# Minibinder edits against a Weissella cibaria pyruvyl transferase domain

A phenylalanine on the target's N-terminal helix lies amid valine, isoleucine and leucine side chains, beside a second helical surface rich in charged residues. The target is a polysaccharide pyruvyl transferase domain-containing protein from Weissella cibaria, and the binder is a 90-residue helical miniprotein. Nothing here is measured: all structures and outcomes are computational predictions.

Target sequence: MRYKVKYFVQKAFWRILVPKDLKIEADKKVFVFIGTPLHGNLGDQAISEATNRMLQSKNRLTFEVSCKDIPASIPYLKRNLNNDSILVLQGGGSFGDLYQREAEYRRVIIKNFPNNRIIVFPQSTFFENDDFLRKEVLFYKKYKNVVIAARDEKSYAFLKEKFENKIILSPDIVMSLEISNDNGANRKGVITLFRQDKEKSVSNELRVLIDEQVRQCYKDVEESDTVIEGEVSKKDRLIILQDLWNRLAQRELIITDRLHGMVFGYITKTPTLVLKNNNGKIGAAYESWLSSCNWVEYWNPATESLISARRKIMSKSINSESMHMTMASGYGNLVSLLESEGD

Starting binder: MTKEDREDLLDLLVEAAEKYFEKILKDNGDDDADDLRFFMRHLLEKLRELIKEFFEENGESKEDFEEFYEELTEAFKELLKKLIKRLKKR

The predicted pose of the binder on its target:
């Protein structure tokens, strides 16, 4: 038993501390995409998928480091990453005091790579605690190599006011995707994508009202969400996302209180009625990027019937070219950052 | 496993963790307590799964694993306090 114990300890530490998927050549410029999720939030998984696609689109050599692999990766990256290489940190809605583990991940990476360009990909912000905000501002002030992308005008204005770092405005990275549809001729029924967690903003009474109206208008009703149980590996990410996107693309209508429910409606060109969430992220994203999108609309079920809202959204033509121009313009700053590095 | 085997396992895990963190502290020079807590927490989380598997392979009960892991967690907390104290003296 004593030699089995010794062997186990040596093997365990080797397995924990040696990165498995990083094979970086020190003389090559690489992009390291760090902080990707393993949880079942498909909005965050879509952010990772879209980020990888944008990074790889110009034949960039790209590596992905999940949140759980950050500790093993830091010593390896410090030995093998040259100063011309760029670190990309996962975007989303975690830049603030509600997601302190994600904030910690960013700080540890930033502290350890002061000589590399670091780009925080498009984030929304929410700070309740003034002491936490003050500490974050002081931390980021020390690292001028960090650029922060805000994913909406509200977050942009806030970060620009509070942080000394370069702040850019860009759409949520998932809005860069375009998902093939089957012409829409076979679209049937409605899918709902509603929160069940602590960020839920739709009252039970309002939910009953919505459900009643949905069942009056549609026989085929699917109740779903953008969060699933269990882990989602890098390997399974696209398969799981594509399954959801295919289901959305086959519906006549999406109704959602989720930011990425709205964004998934946009990328699948599925008519989408959007309810507000309790921290304003949906409103900020909608007003910044989707207010001119003909297939994504706000709906207030307390003041407007589903039939009326459906009639309005279905009367509009899909304005894909206009939205492509909006997104091309919106991503301009982010694309410039990725291309402008001392080539 | 005997009581002696579990004590040896605990001692070896703490010793390996200390050597790893001493190397990190020496190499970085400016590490603060937040970095040490970050690395320690992730090490414990990964060790939990590996140790659970090791106990199962040796026919140990769930209760024995959980008792051991709690002892390990406390030992790592004491190691962290020791390392933070050394960091502050620098």
């Amino acid at each position: 038993m004593r030699y089995k114990v010794k062997y186990f300890v040596q093997k365990a530490f080797w397995r924990i501390l040696v990165p498995k998927d990083l094979k970086i050549e020190a003389d090559k410029k690489v992009f390291v995409f760090i902080g990707t999720p393993l949880h079942g939030n498909l909005g965050d998984q879509a952010i990772s998928e879209a980020t990888n696609r944008m990074l790889q689109s110009k034949n960039r050599l790209t590596f992905e480091v999940s949140c759980k692999d950050i500790p093993a990766s830091i010593p390896y990256l410090k030995r093998n990453l040259n100063n011309d290489s760029i670190l990309v940190l996962q975007g989303g809605g975690s830049f603030g005091d509600l997601y302190q583990r994600e904030a910690e991940y960013r700080r540890v990476i930033i502290k350890n790579f002061p000589n590399n360009r670091i780009i925080v990909f498009p984030q929304s912000t929410f700070f309740e605690n003034d002491d936490f905000l003050r500490k974050e501002v002081l931390f980021y002030k020390k690292y001028k190599n960090v650029v922060i992308a805000a994913r909406d005008e509200k977050s942009y204005a806030f970060l620009k006011e509070k942080f000394e770092n370069k702040i850019i405005l860009s759409p949520d990275i998932v809005m860069s995707l375009e998902i093939s549809n089957d012409n829409g001729a076979n679209r049937k029924g409605v899918i709902t994508l509603f929160r069940q967690d602590k960020e839920k903003s739709v009252s039970n009474e309002l939910r009953v009202l919505i459900d009643e109206q949905v069942r009056q208008c549609y026989k085929d009703v699917e109740e779903s969400d953008t969060v699933i149980e269990g882990e989602v590996s890098k390997k399974d990410r696209l398969i799981i996302l594509q399954d959801l996107w295919n289901r959305l693309a086959q519906r006549e209508l999406i109704i959602t209180d989720r930011l990425h429910g709205m964004v998934f409606g946009y990328i699948t060109k599925t008519p989408t009625l959007v309810l507000k969430n309790n921290n304003g992220k949906i409103g900020a994203a909608y007003e910044s990027w989707l207010s001119s999108c003909n297939w994504v609309e706000y709906w207030n079920p307390a003041t407007e019937s589903l039939i009326s809202a459906r009639r309005k959204i279905m009367s509009k033509s899909i304005n894909s070219e206009s939205m492509h121009m909006t997104m091309a313009s919106g991503y301009g700053n982010l694309v410039s950052l990725l291309e402008s590095e001392g080539d | 496993m005997t009581k002696e085997d579990r004590e040896d396992l605990l001692d070896l895990l703490v010793e390996a963790a200390e050597k790893y963190f001493e190397k990190i502290l020496k190499d970085n020079g400016d590490d603060d307590a937040d970095d040490l807590r970050f690395f320690m927490r992730h090490l414990l989380e990964k060790l939990r799964e590996l140790i659970k598997e090791f106990f199962e392979e040796n026919g140990e009960s769930k209760e024995d694993f959980e008792e051991f892991y709690e002892e390990l967690t406390e030992a790592f907390k004491e190691l962290l306090k020791k390392l933070i104290k050394r960091l502050k003296k620098r």

## 1. L13M

With the starting design as the baseline, L13M leaves predicted affinity about the same. On the binder's first helix, methionine keeps leucine's contacts with target Val9 and Phe13 and also reaches Phe8. Either hydrophobic side chain seems to suit, and leucine stays.

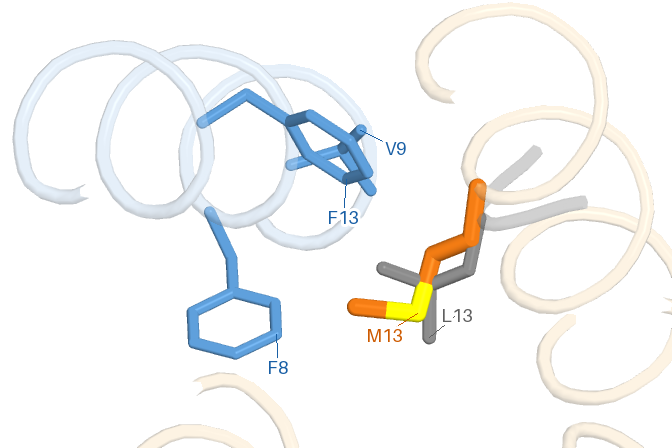
L13M beside target Phe8, Val9 and Phe13, with the old side chain gray, the new one orange and target residues blue. Only one of the repeated predictions is pictured each time, with dashes for its possible hydrogen bonds; the text counts only contacts that most of the models share.

## 2. D5E+N58T

Here D5E+N58T keeps predicted binding steady. Binder Glu5, like the aspartate, rests against target Met1. On the second helix, Thr58 trades a hydrogen bond to target Lys4 for contact with the same methionine. Neither edit is kept.

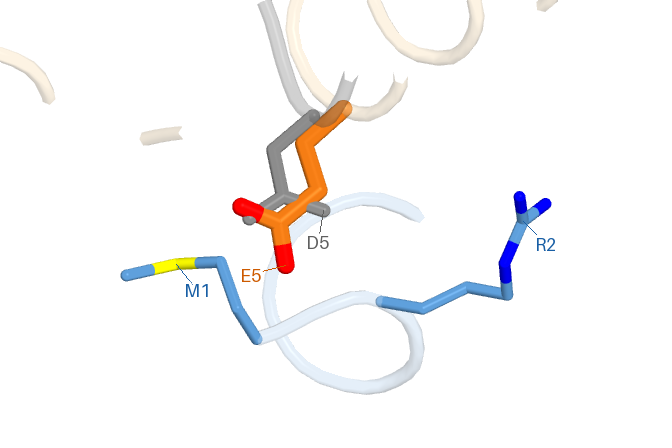
D5E near target Met1 and Arg2.

## 3. F38E

The binder bearing F38E is predicted to underperform the best design so far. Phe38, on its second helix, lies against target Pro71, Glu104, Tyr105 and Val108; with glutamate, the binder cannot be placed reliably. Replacing a ring with a negative charge beside target Glu104 is probably unfavorable.

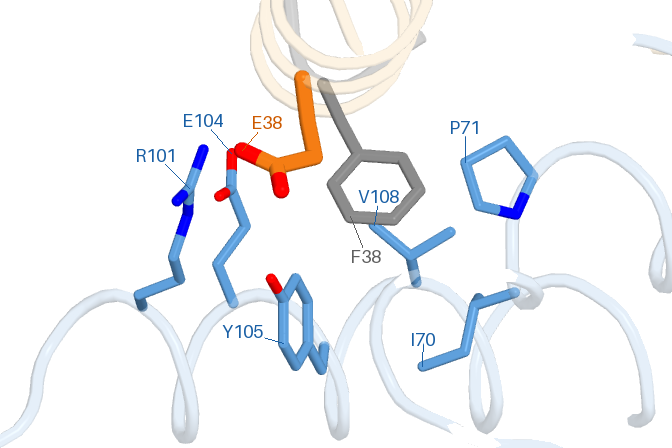
F38E, laid onto the earlier design's pose, with target Pro71, Glu104, Tyr105 and Val108.

## 4. D8Y+F54V

If D8Y+F54V is introduced, the predicted result is a large impairment, and the binding geometry becomes uncertain. Binder Asp8 only grazes target Arg2 and Val5, whereas Phe54 covers target Lys4, Val5 and Phe8. Valine may be too small for that surface, though tyrosine could share the blame.

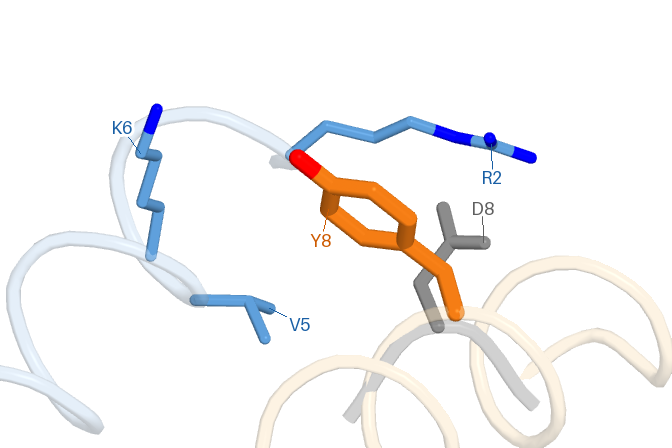
D8Y near target Arg2, Val5 and Lys6.

## 5. F38W+L50F+F54H

Against the best design so far, F38W+L50F+F54H lowers predicted affinity. Binder Trp38 adds target Ile70 to its contacts, Phe50 exchanges target Phe8 for Arg15, and His54 retains only target Phe8. Reduced hydrophobic coverage at that end is a possible cause, but no edit is isolated.

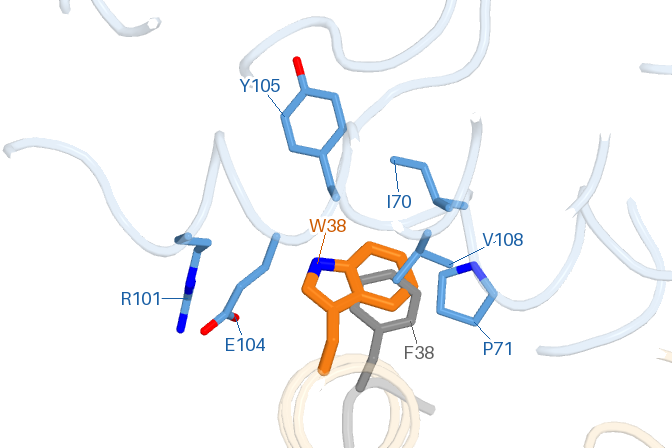
F38W among target Ile70, Pro71, Tyr105 and Val108.

## 6. K46N

Here K46N raises predicted binding and is carried forward. On the binder's second helix, asparagine still touches target Ile16 and Lys68, but loses lysine's salt bridge to Asp69 and hydrogen bond to the Lys68 backbone. These contacts do not explain the gain; removing a positive charge near target Lys68 may help.

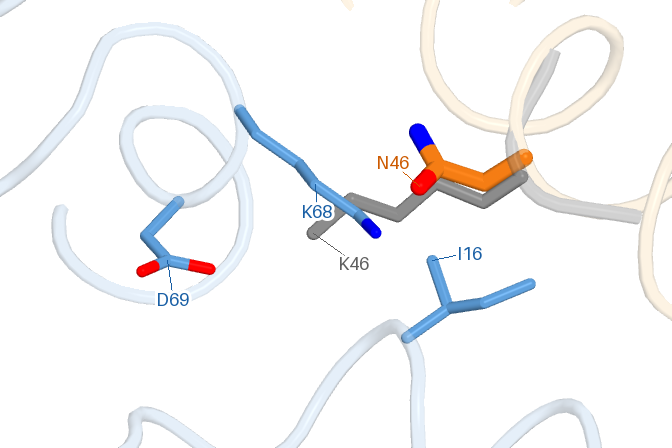
K46N beside target Ile16, Lys68 and Asp69.

## 7. D30T+D31I+F38Y

The binder bearing D30T+D31I+F38Y is predicted to far outperform the best design so far, and replaces it. The two aspartates, in the loop between the binder's first two helices, have no persistent target contact. Now Thr30 hydrogen-bonds to target Lys78 and Ile31 lies against that lysine. Binder Tyr38 keeps the ring's contacts and adds target Pro71, which Phe38 no longer reaches in the K46N design. Both loop and ring may contribute.

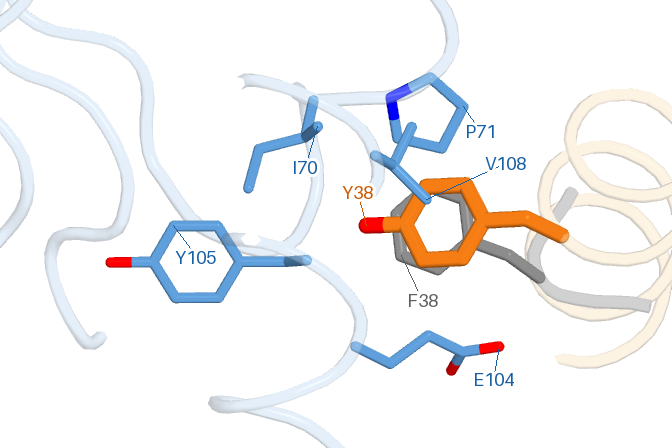
F38Y among target Ile70, Pro71, Glu104, Tyr105 and Val108.

## 8. D5S+A17E+L47F

If D5S+A17E+L47F is introduced, essentially no change in binding is expected. Binder Ser5 loosens from target Met1, and Glu17 loses alanine's contact with target Phe13. Phe47 also leaves that ring, but keeps target Ile16 and gains Ala12 and Leu17. Gains and losses may cancel, and the edits are dropped.

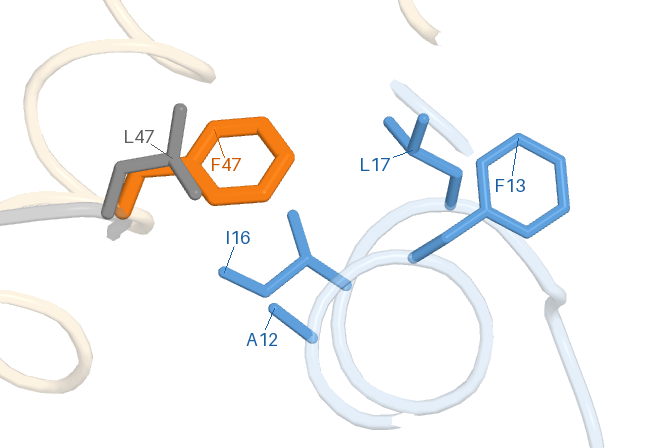
L47F near target Ala12, Phe13, Ile16 and Leu17.

## 9. N28D+L50Y

Relative to the best design so far, N28D+L50Y raises predicted affinity, and both edits are kept. In the binder loop, Asp28 turns a glancing contact with target Lys78 into a salt bridge. On the second helix, Tyr50 keeps leucine's contacts with target Phe8, Ala12 and Ile16 and extends to Arg15. Charge pairing, broader coverage or both could explain the gain.

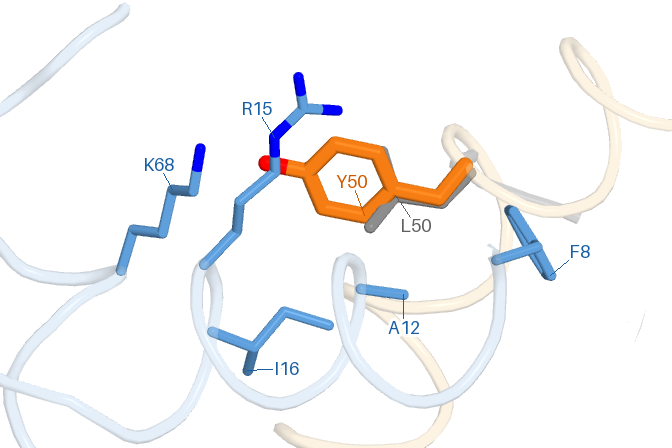
L50Y beside target Phe8, Ala12, Arg15 and Ile16.

## 10. I24F+L43P

Here I24F+L43P sharply lowers predicted binding. Binder Phe24 meets target Pro75, as isoleucine does. Leu43 nestles against target Phe13, Ile16 and Leu17, but proline only brushes Ile16. Proline also disrupts helical hydrogen bonding, making it the likelier cause.

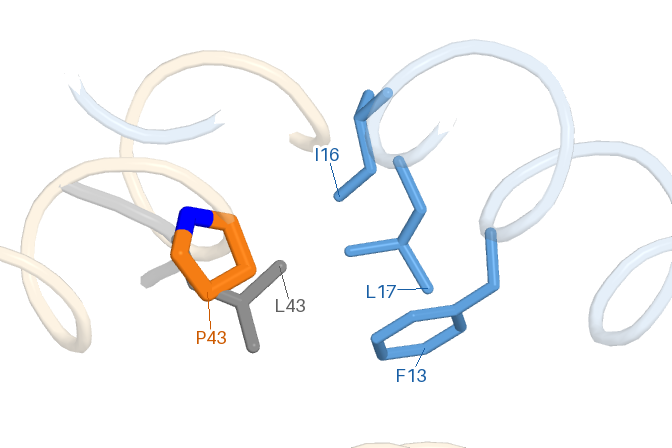
L43P facing target Phe13, Ile16 and Leu17.

## 11. T30D+Y38F+K82E

The binder bearing T30D+Y38F+K82E is expected to underperform the best design so far. Its Asp30 loses threonine's hydrogen bond to target Lys78 and the backbone hydrogen bond to target Lys111. Phe38 touches the same residues as tyrosine, and position 82, on the binder's third helix, stays outside the interface. The contacts point to the loop, without excluding a role for tyrosine's hydroxyl.

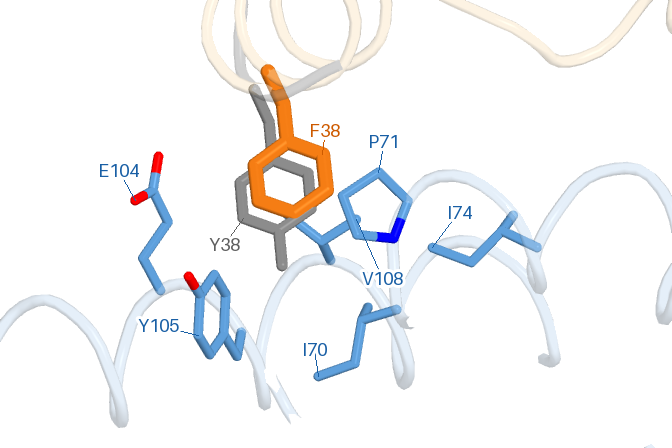
Y38F among target Ile70, Pro71, Tyr105 and Val108.

## 12. A16F+F54L

If A16F+F54L is introduced, predicted binding stays about level. On the binder's first helix, Phe16 adds target Val9 and Gln10 to alanine's contact with Phe13. Leu54 holds target Phe8 but releases Lys4 and Val5. Either leucine suffices or the new ring compensates; neither edit is kept.

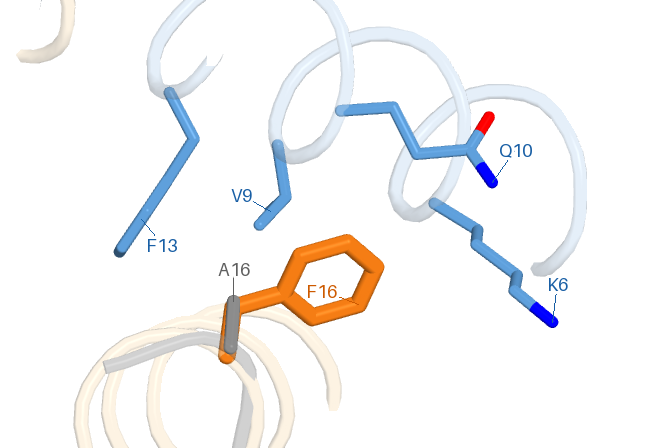
A16F near target Val9, Gln10 and Phe13.

## 13. L13E+F54L

With the best design so far as the baseline, L13E+F54L greatly lowers predicted affinity. The binder shifts: Glu13 leaves target Val9 and Phe13 for Tyr7, and Leu54 moves to target Tyr3. Since F54L is tolerated alongside A16F, the charge on a hydrophobic face is the stronger suspect.

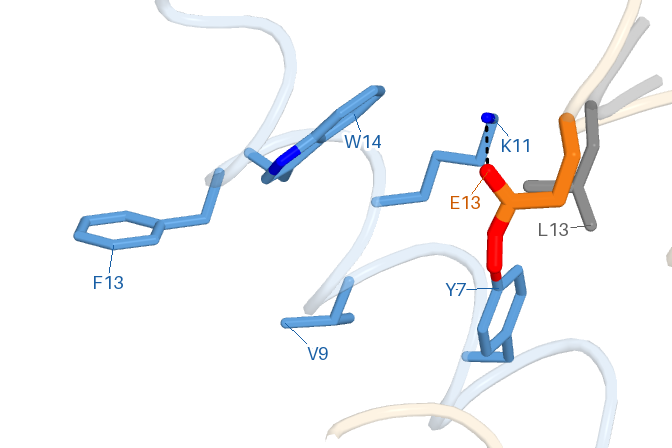
L13E with target Tyr7, Val9 and Phe13.

## 14. D32N+L47A

Here D32N+L47A lowers predicted binding substantially. Neutral Asn32, in the binder loop, forfeits the salt bridge to target Lys111. Ala47 scarcely reaches target Phe13 and Ile16, which leucine covers. Either loss could be responsible.

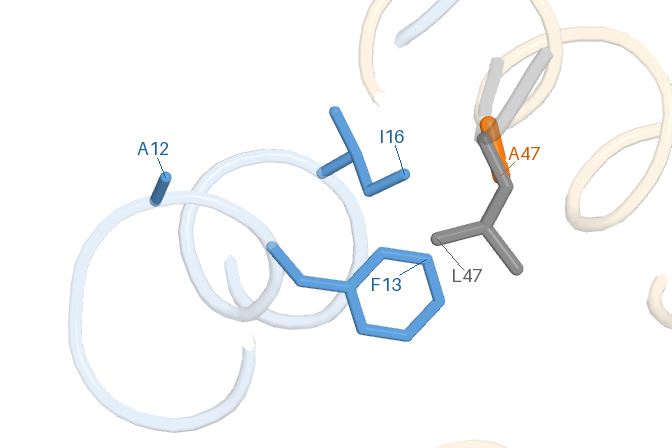
L47A facing target Ala12, Phe13 and Ile16.

## 15. K77R

The binder bearing K77R is predicted to perform like the best design so far. This third-helix position has no lasting target contact with either basic side chain. A hydrogen bond appears between binder Tyr50 and target Arg15, without evident benefit, and lysine stays.

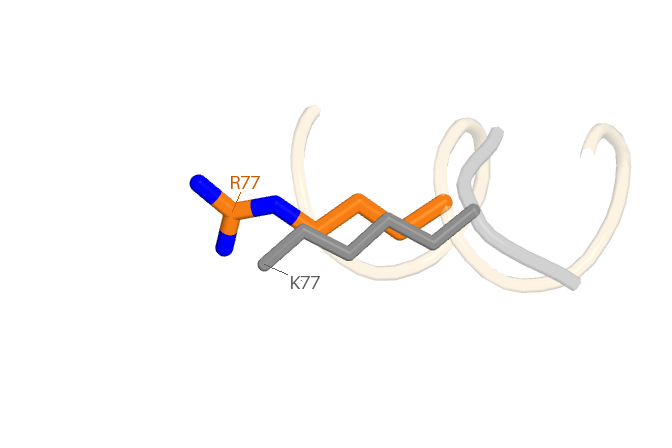
K77R, with no target residue close enough to be drawn.

## 16. M1F

If M1F is introduced, the prediction is little change in binding. The binder's first residue touches target Met1 as either methionine or phenylalanine, suggesting a permissive edge. The edit is not kept.

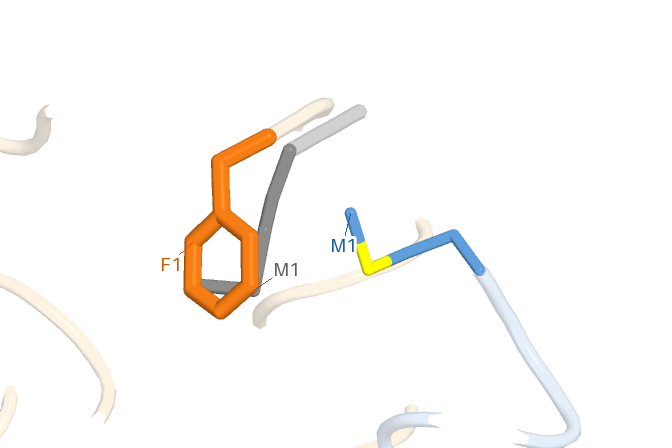
M1F beside target Met1.

## 17. D28W+Y38V

Compared with the best design so far, D28W+Y38V lowers predicted affinity. Binder Trp28 gives up the salt bridge to target Lys78, instead lying across Ile74, Pro75, Lys78 and Asn112 and hydrogen-bonding to the asparagine. Val38 loses target Ile70 and Pro71. The added loop contacts apparently cannot offset the lost charge pair, the lost ring or both.

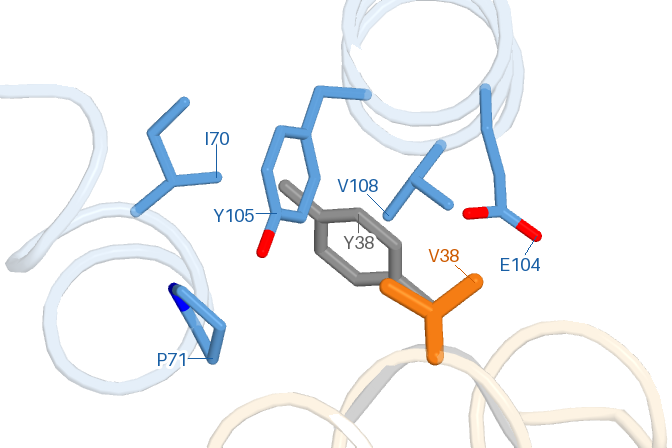
Y38V near target Ile70, Pro71, Tyr105 and Val108.

## What the predictions favor

The overall best is design 9, carrying N28D+D30T+D31I+F38Y+K46N+L50Y. Its interface is modelled with confidence, and it is predicted to bind far better than the starting design.

Final binder: MTKEDREDLLDLLVEAAEKYFEKILKDDGTIDADDLRYFMRHLLENLREYIKEFFEENGESKEDFEEFYEELTEAFKELLKKLIKRLKKR

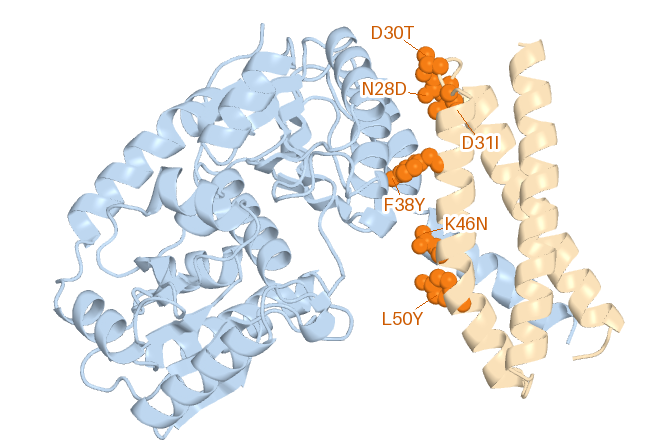
The final complex, with the target pale blue, the binder pale orange and side chains that differ from the start as orange spheres.

Along the target's N-terminal helix, from Val5 to Leu17, the predictions favor substantial hydrophobic side chains: binder Leu13, Leu43, Leu47, Tyr50 and Phe54. Methionine is tolerated at 13, as are phenylalanine at 47 and leucine at 54 in combination with other edits. Over target Ile70, Pro71, Tyr105 and Val108, they favor an aromatic ring at binder position 38, with tyrosine in the best design.

Facing target Lys78 and Lys111, the favored binder loop has aspartates at 28 and 32, threonine at 30 and isoleucine at 31. Near target Lys68, asparagine at binder position 46 is preferred to lysine. Edits at binder positions 1, 5 and 77 appear to matter little.

The predictions disfavor glutamate at binder position 38. Less certainly, because other edits accompany them, they also disfavor glutamate at 13, proline at 43, alanine at 47 and valine at 38 or 54.